Designing an antibody Fv against a gammaproteobacterial transporter

A lysine in a short loop is the landmark of this site, with helices lying alongside it. The target is a transporter from Gammaproteobacteria, or perhaps one domain of it.

Target sequence: MAQSDVTKEEKYAGIEITVNVNQASAQELADLLSGVGIKKAEAIIEYRKQNGDFKNADDLVNVKGIGSATLEKNRERIEL

Starting antibody Fv: VH: DVQLQESGPGLVKPSQSLSLTCTVTGYSITSVAFWNWIRQFPGNELEWMGYINSVGYTLYNPSLKSRISITRDTSKNQFFLQLNPVTTEDTATYYCARDTNDNYGFDYWGQGTLVTVSA VL: DIKMTQSPSLMSASPGEKVTMTCSASSSIDYVYWYQQKPRSSPKPWIYLTSNLASGVPARFSGSGSGTSYSLTISSMEAEDAATYYCQQDDLITMTFGAGTKLEIK

A model of the two together, with the target as the first chain:
């Protein structure tokens, strides 16, 4: 059984798991969002501390390191 | 077309404050982007100073953090640099530049404005 | 703070020669950006994410590298390529530039 060499896309293929970007920890964001490592996840947390809750998924692109491609890859996994 | 233009005084005395304006046309500064100040010293070294993003969040170069402030006026589509206090080592050409967070880097730059800090 | 070291600081090439310049990071990074600057002009985006050419950049340019070592290559030098080239890293905390490589035409 592969330990951690499965991509996030492969790990979650066919599973409808979402993460609440306004409530999740940095580790939960990093675990569940493809292309988002712990540094980017911590940036998401720090951003929401300073600016309040995200109002829609599109607001994530205001976080440095979270561009349009990363957002679109994860759109189905994002809850508010 | 997106255009950025720096403006402000070209001569500042040591211990005073440097204030510059970047005027943006062709793109709203409240649309998704990061609005940066970058300076180029005599001898051509480039230094990133900091940014303000589309919602007003700022990030500064730690080497400048005690002296720098970046603000904006969304009604005029402008963002600003304040550096206080300045020394002769702050003599440089100052650029404003856009980054859209789509990993293209700094895609638009102003033409730059020379600021000389001299007694 | 990640230091970016560019080498050489100055180089010359004749038309048609292959040109390679390097950019080294003080610690491992994921990618670099490159900018071209000509006298009395602002820097222009040239290469993004290590190897992708910015819009309008001739196909004779390429970028490569990983970890701490990156390079920009011109397969066949042209007079218009004479400029200073800067590399830049972005680690989400700071953005730092190399000191530049000035490339002259012989």
């Amino acid at each position: 059984m592969a330990q951690s060499d499965v991509t996030k896309e492969e790990k979650y293929a066919g599973i409808e798991i979402t993460v609440n970007v306004n409530q999740a920890s940095a580790q939960e964001l990093a675990d569940l969002l493809s292309g988002v490592g712990i540094k980017k996840a911590e940036a998401i947390i720090e951003y929401r501390k300073q600016n309040g809750d995200f109002k829609n998924a599109d607001d994530l692109v205001n976080v440095k390191g979270i561009g349009s491609a990363t957002l679109e890859k994860n759109r189905e996994r994002i809850e508010l | 077309d997106v255009q950025l233009q720096e403006s402000g005084p070209g001569l500042v005395k040591p211990s005073q404050s440097l204030s510059l304006t970047c005027t943006v046309t062709g793109y709203s500064i409240t649309s998704v982007a990061f609005w940066n100040w970058i300076r180029q010293f005599p001898g051509n070294e480039l230094e990133w100073m900091g940014y303000i993003n589309s919602v007003g969040y700022t990030l500064y170069n730690p080497s400048l953090k005690s002296r720098i402030s970046i603000t904006r006026d969304t009604s005029k589509n402008q963002f600003f640099l304040q550096l206080n206090p300045v020394t002769t080592e702050d003599t440089a050409t100052y650029y404003c530049a856009r980054d859209t967070n789509d990993n293209y880097g700094f895609d638009y730059w102003g033409q730059g404005t020379l600021v000389t800090v001299s007694a | 703070d990640i230091k970016m070291t560019q080498s050489p600081s100055l180089m010359s090439a004749s038309p048609g020669e292959k040109v390679t310049m390097t950019c080294s990071a003080s610690s491992s990074i994921d990618y670099v950006y490159w900018y071209q600057q000509k006298p009395r002009s602002s820097p222009k985006p040239w290469i993004y994410l290590t190897s992708n050419l910015a819009s309008g950049v001739p196909a004779r340019f390429s970028g490569s590298g990983s970890g701490t070592s990156y390079s920009l290559t011109i397969s066949s030098m042209e007079a218009e390529d004479a400029a200073t080239y800067y590399c830049q890293q972005d680690d989400l905390i700071t953005m730092t530039f190399g000191a530049g490589t000035k490339l002259e035409i012989k």

Every structure and every effect on binding here comes from a computer model, and none from measurement. Numbering runs sequentially along each chain. Binder residues carry VH or VL, and all others belong to the target.

That lysine is Lys64, in the loop from Val63 to Gly67. At the start it forms salt bridges with VH Asp99 and VL Asp90, while VH Asn101 hydrogen-bonds to the backbone around it. Each mutant is compared with the parent, the best design up to that point.

How would you describe the impact on binding of VH Val32Lys with VL Leu92Tyr? Positive, the model predicts. In CDR-H1, VH Lys32 keeps the valine's contact with Val61. In CDR-L3, VL Tyr92 covers Lys40, Lys64 and Gly65 as the leucine did and also reaches Lys39, while VH Phe34 picks up Val63. A broad ring plausibly suits the lysines' hydrocarbon stems, though neither mutation can claim the gain alone. This mutant becomes the parent.

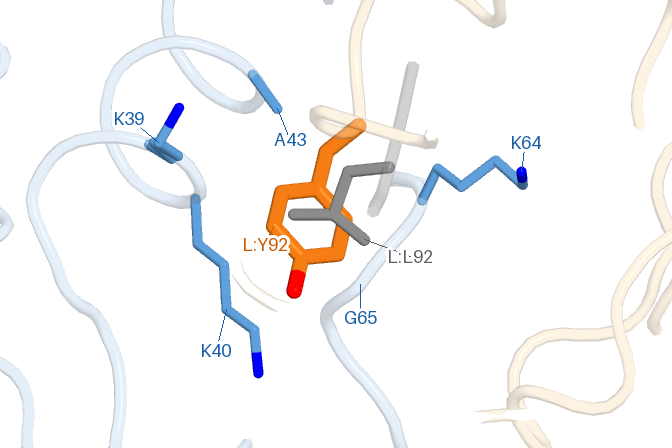
VL Leu92Tyr beside Lys39, Lys40, Lys64 and Gly65, with the old side chain gray, the new one orange and target residues blue. Here and below, any dashes link polar atoms that lie close in one sampled model; a bond that most other predictions lack is treated as absent in the text.

Where does VH Tyr51Glu with VL Tyr92Thr belong: stronger binder, weaker binder or no change? Much weaker, by prediction. The parent's VH Tyr51, in CDR-H2, grazes Lys64, and VL Tyr92 lies across the lysines. Losing both rings may strip away too much surface, but the model cannot place this mutant reliably, so its contacts are unknown.

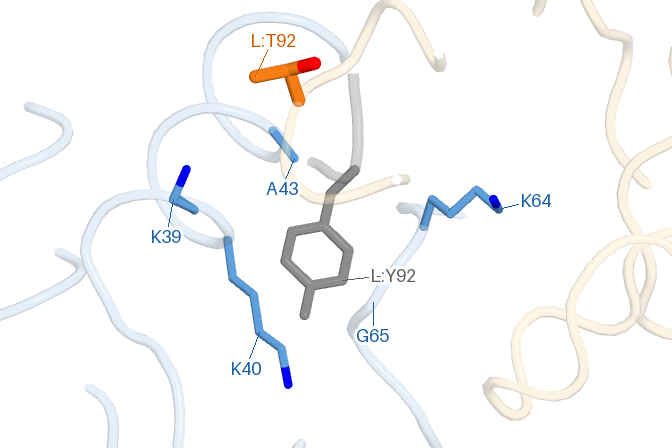
VL Tyr92Thr, overlaid on the parent's pose, with Lys39, Lys40, Lys64 and Gly65.

Could VH Tyr57Asn with VL Tyr92His cost the binder some grip? Yes, the predicted grip loosens sharply. In CDR-H2, VH Asn57 still meets Tyr47 and Asn51 and adds a hydrogen bond to Tyr47, but VL His92 retains only Lys39. Although VH Tyr51 gains a bond to the Lys64 backbone, VH Asn101 loses those to Val61 and Val63, which suggests a poorer hold on the loop.

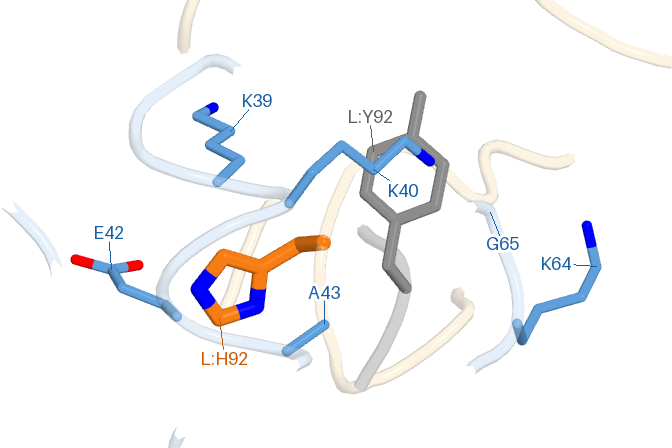
VL Tyr92His with Lys39, Lys40, Lys64 and Gly65.

Does VH Phe34Gln with VL Ile93Tyr reduce affinity? Yes, computed affinity falls steeply. In the parent, VH Phe34 rests against Asn62, Val63 and Lys64, and VL Ile93 against the helix at Glu42, Ala43 and Glu46. The mutant has no trustworthy pose, so lost aromatic cover and crowding at the helix are only possibilities.

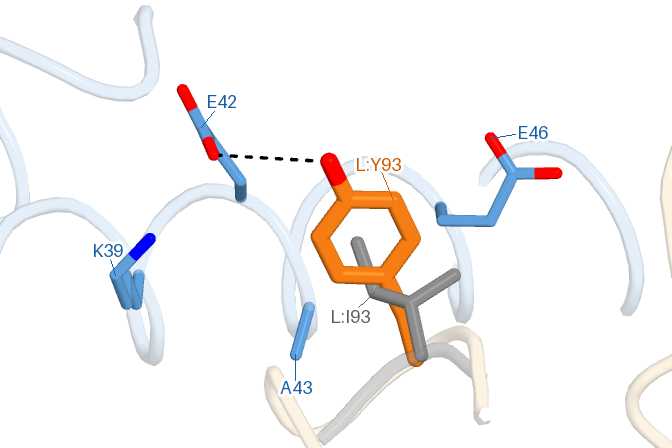
VL Ile93Tyr with Lys39, Glu42, Ala43 and Glu46.

Does the mutant with VH Leu59Glu and VL Tyr92Asp bind less or more avidly than the parent? About equally, the model suggests. VH Glu59, in CDR-H2, skims Glu46 much as the leucine did. VL Asp92 makes no lasting contact, VL Ser28 loses its backbone bond to Lys39, and VL Ile93 leaves Glu42. The contacts do not explain why this costs so little, but the tyrosine appears replaceable in this pairing. The parent stays.

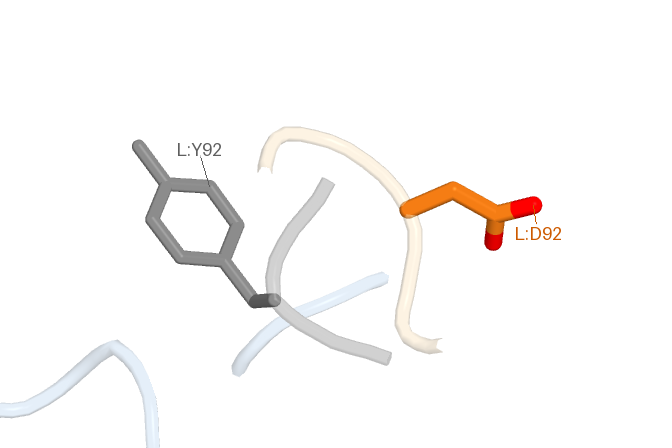
VL Tyr92Asp, with the parent overlaid on the mutant's pose and no target residue near enough to draw.

How does VH Tyr57Lys compare with the parent? It probably matches it in predicted binding. The lysine lies against Tyr47 and Asn51 just as the tyrosine does, so a long aliphatic stem seems able to stand in for the ring. With nothing gained, the tyrosine stays.

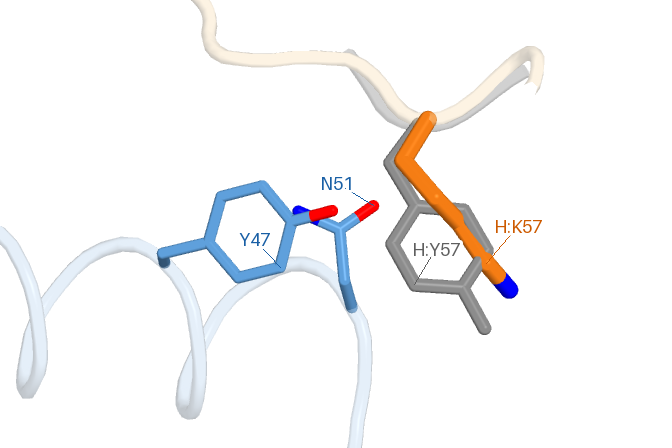
VH Tyr57Lys with Tyr47 and Asn51.

What impact does VL Asp90Gly have on binding? Strongly negative, in the model. Glycine gives up the salt bridge to Lys64 and offers no contact in return. Because this mutation stands alone, it argues that the CDR-L3 carboxylate is an anchor, although glycine may also loosen the loop.

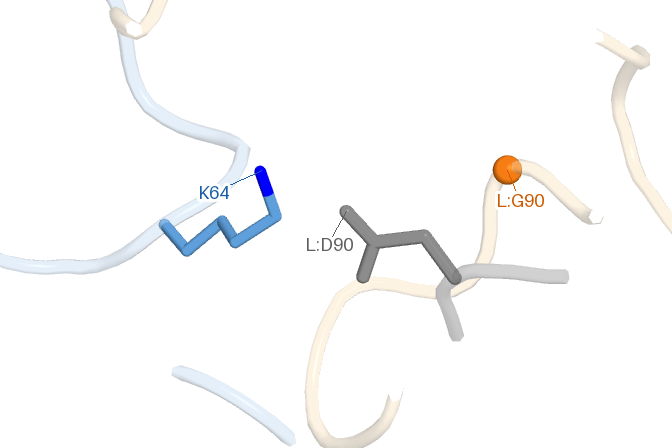
VL Asp90Gly with Lys64.

Is VH Tyr51Trp with VL Tyr92Trp a stronger binder, a weaker one or unchanged? Weaker, as modelled. VL Trp92 keeps the tyrosine's partners, VH Trp51 meets Tyr47 instead of grazing Lys64, and the VH Tyr60 backbone gains a bond to Gln50. Yet VH Phe34 leaves Val63, and VH Asn101 again loses its bonds to Val61 and Val63. The larger rings may shift the binder away from the loop.

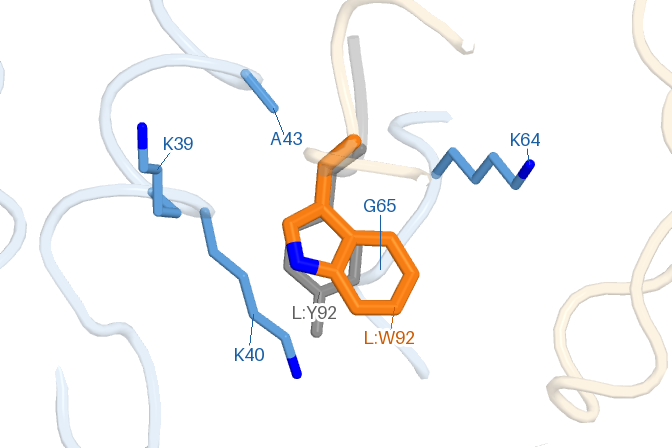
VL Tyr92Trp with Lys39, Lys40, Lys64 and Gly65.

Could VH Leu59Met with VL Ile29Val loosen the grip? No, the computed grip stays about as before. VH Met59 settles against Glu46, which the leucine only brushes, and VL Val29 in CDR-L1 remains at the fringe of Lys39. These conservative changes at the rim seem to matter little, and neither is kept.

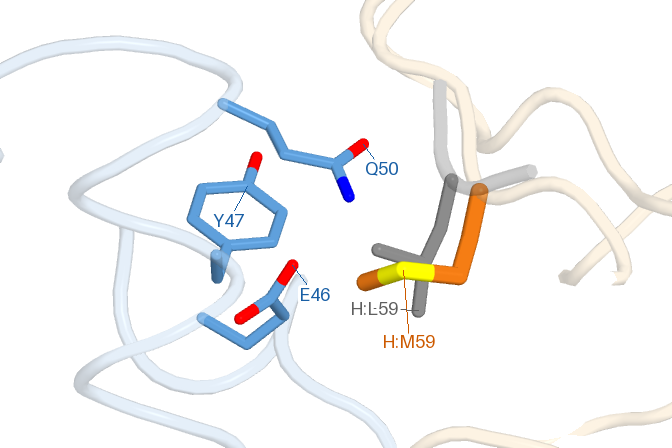
VH Leu59Met with Glu46, Tyr47 and Gln50.

Does VL Asp91Glu lower affinity? Yes, predicted affinity drops a long way. The longer side chain turns a glancing contact with Lys39 into a salt bridge, but its neighbour VL Tyr92 comes away from Lys40, Lys64 and Gly65. Reaching for Lys39 may pull CDR-L3 out of position. Lost ring contacts are unlikely to be the whole reason, since the mutant with VL Asp92 manages without them.

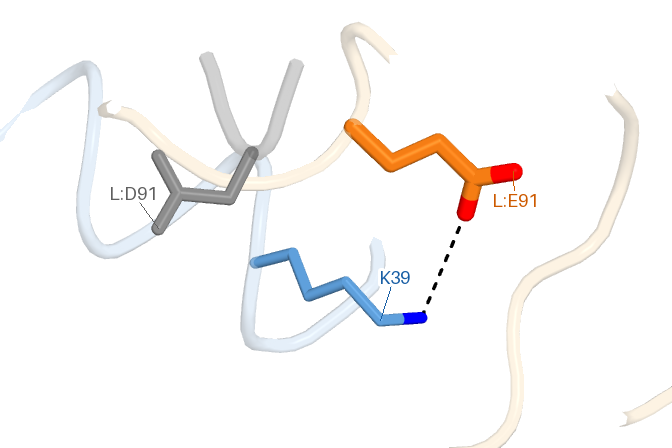
VL Asp91Glu with Lys39.

Does VH Leu59Gln bind less or more avidly than the parent? More avidly, the model predicts. Leucine brushes Glu46 and Gln50, glutamine brushes only Glu46, and VH Phe34 loses Asn62, so the contacts do not account for the gain. A neutral amide may simply suit this polar, acidic edge. This mutant becomes the parent.

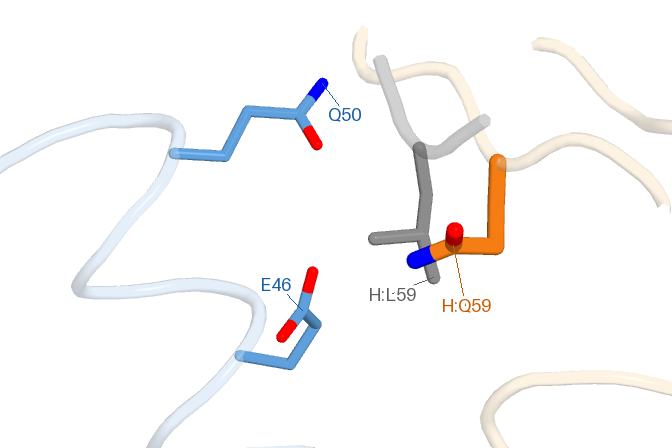
VH Leu59Gln with Glu46 and Gln50.

How does VH Asn101Thr with VL Asp90Leu measure up to the parent? It probably underperforms in modelled binding. In CDR-H3, VH Asn101 bonds to the backbone of Val61, Val63, Gly65 and Ile66, whereas threonine merely skims Val61 and Gly67. VL Leu90 touches Lys64 but cannot pair with its charge. Either loss could explain the decline.

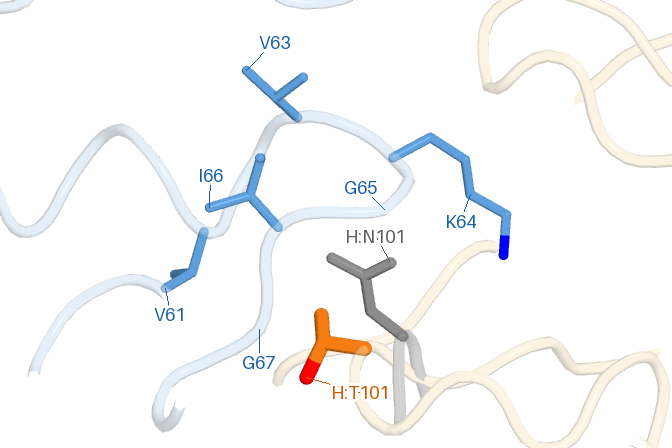
VH Asn101Thr with Val61 and the loop from Val63 to Gly67.

How would you describe the effect of VL Ile93Thr? Negligible, by prediction. In this parent the isoleucine rests on Ala43, and threonine does the same. Both branch close to the backbone, which may be all this spot needs. The isoleucine stays.

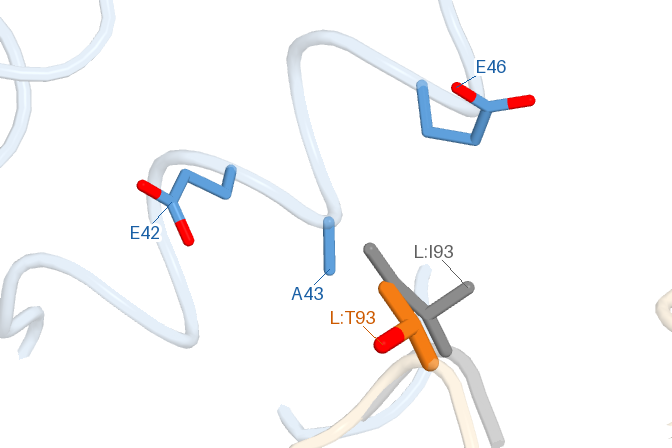
VL Ile93Thr with Glu42, Ala43 and Glu46.

Which bin takes VH Asn53Thr with VH Thr58Gln: stronger, weaker or no change? Weaker, according to the model. VH Thr53 loses the asparagine's hydrogen bond to the Asn62 backbone, and VH Gln58 loses the threonine's backbone bond to Gln50. VH Val55 also leaves Asn62, and VH Tyr57 leaves Gln50, so CDR-H2 appears to lift at both points.

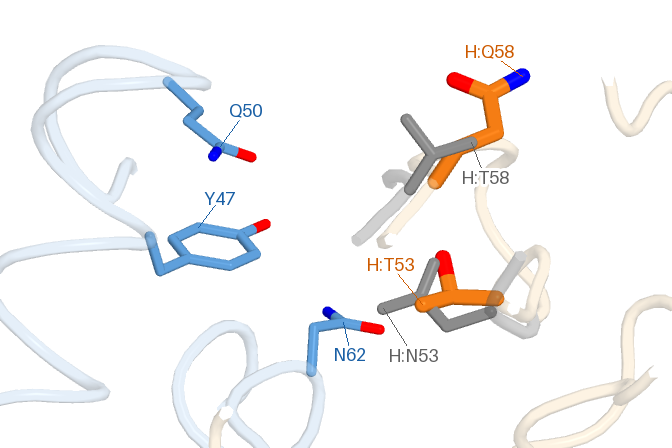
VH Asn53Thr and VH Thr58Gln with Tyr47, Gln50 and Asn62.

Could VH Asp99Ala with VH Asn103Asp cost some grip? No, the predicted grip tightens. VH Ala99 gives up a salt bridge and only grazes Lys64, and VH position 103 makes no lasting contact before or after. Meanwhile VH Asn101 closes against Gly65 and Ile66, and VH Phe34 regains Asn62. Perhaps moving the charge lets CDR-H3 sit closer while VL Asp90 still holds Lys64. Both mutations pass together into the new parent.

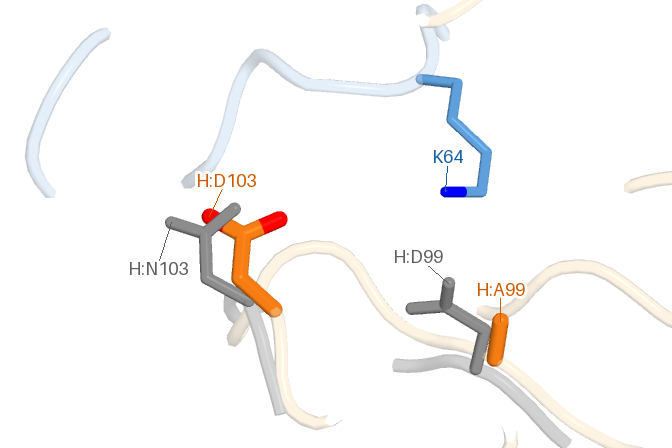
VH Asp99Ala and VH Asn103Asp with Lys64.

Does VH Tyr57Leu with VH Ala99Pro reduce affinity? Yes, computed affinity falls markedly. VH Leu57 keeps Tyr47 and Asn51 but loses Gln50, as does the VH Thr58 backbone, and VH Pro99 no longer reaches Lys64. VL Asp30 gains contact with Lys39, evidently too little to compensate. Proline may distort CDR-H3, but the two mutations cannot be separated.

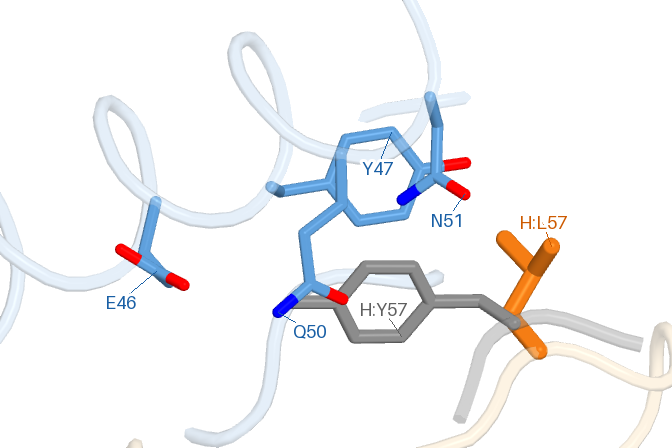
VH Tyr57Leu with Tyr47, Gln50 and Asn51.

Does VH Asn101His bind less or more avidly than the parent? Less avidly, in the prediction. Histidine keeps the backbone bonds to Val61 and Ile66 but misses Val63 and Gly65. VH Lys32 also loses a hydrogen bond to Asn62, and VH Phe34 leaves Asn62 and Val63. The ring probably fits this loop less well than the compact amide, which can both donate and accept.

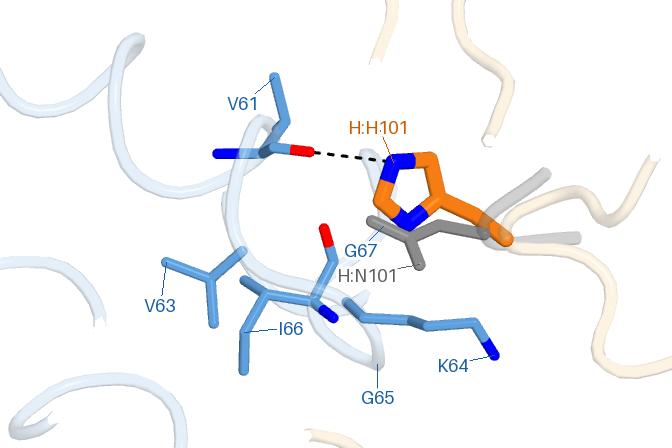
VH Asn101His with Val61 and the loop from Val63 to Gly67.

How does VH Lys32Met with VL Ile93Trp fare against the parent? It is predicted to fall far short. VH Met32 keeps Val61 but lacks the lysine's hydrogen bond to Asn62. VL Trp93 touches only Glu46, where the isoleucine also meets Glu42 and Ala43, and VH Thr58 loses its bond to Gln50. The lost polar contact, the added bulk or both could be responsible.

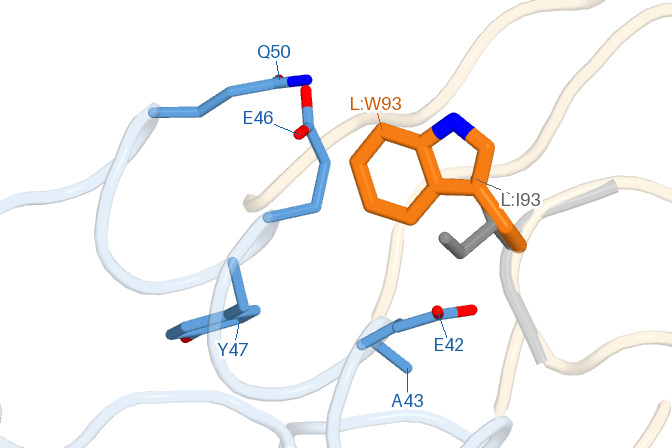
VL Ile93Trp with Glu42, Ala43, Glu46 and Gln50.

The best design overall carries VH Val32Lys, Leu59Gln, Asp99Ala and Asn103Asp, together with VL Leu92Tyr. It is predicted to bind far better than the starting Fv, and the model is confident of its interface.

Its sequence: VH: DVQLQESGPGLVKPSQSLSLTCTVTGYSITSKAFWNWIRQFPGNELEWMGYINSVGYTQYNPSLKSRISITRDTSKNQFFLQLNPVTTEDTATYYCARATNDDYGFDYWGQGTLVTVSA VL: DIKMTQSPSLMSASPGEKVTMTCSASSSIDYVYWYQQKPRSSPKPWIYLTSNLASGVPARFSGSGSGTSYSLTISSMEAEDAATYYCQQDDYITMTFGAGTKLEIK

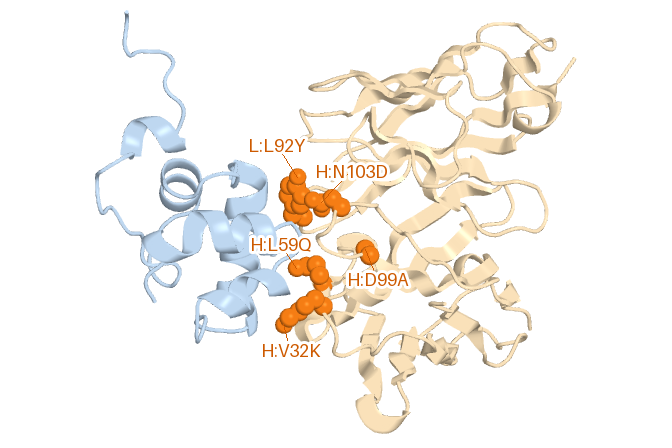
The whole final complex, with the target pale blue, the binder pale orange and the side chains that differ from the start as orange spheres.

So what does this target want? The predictions favor a close hold on the Lys64 loop, with aspartate at VL 90 for the charge and asparagine at VH 101 for the backbone. The second salt bridge, from VH 99, seems dispensable, at least with aspartate at VH 103. Less certainly, because the evidence comes from paired mutations, they favor aromatic rings at VH 34 and VL 92, and lysine at VH 32 and asparagine at VH 53 to bond with Asn62.

Along the helices, they favor glutamine at VH 59, tyrosine or lysine at VH 57, a compact branched residue at VL 93, and keeping the VH 58 backbone bonded to Gln50. They disfavor lengthening VL Asp91 and, within the pairs tried, large rings at VL 93, tryptophans at VH 51 and VL 92, and proline at VH 99. Above all, the predictions argue against gaining a contact at the rim at the expense of the fit around Lys64.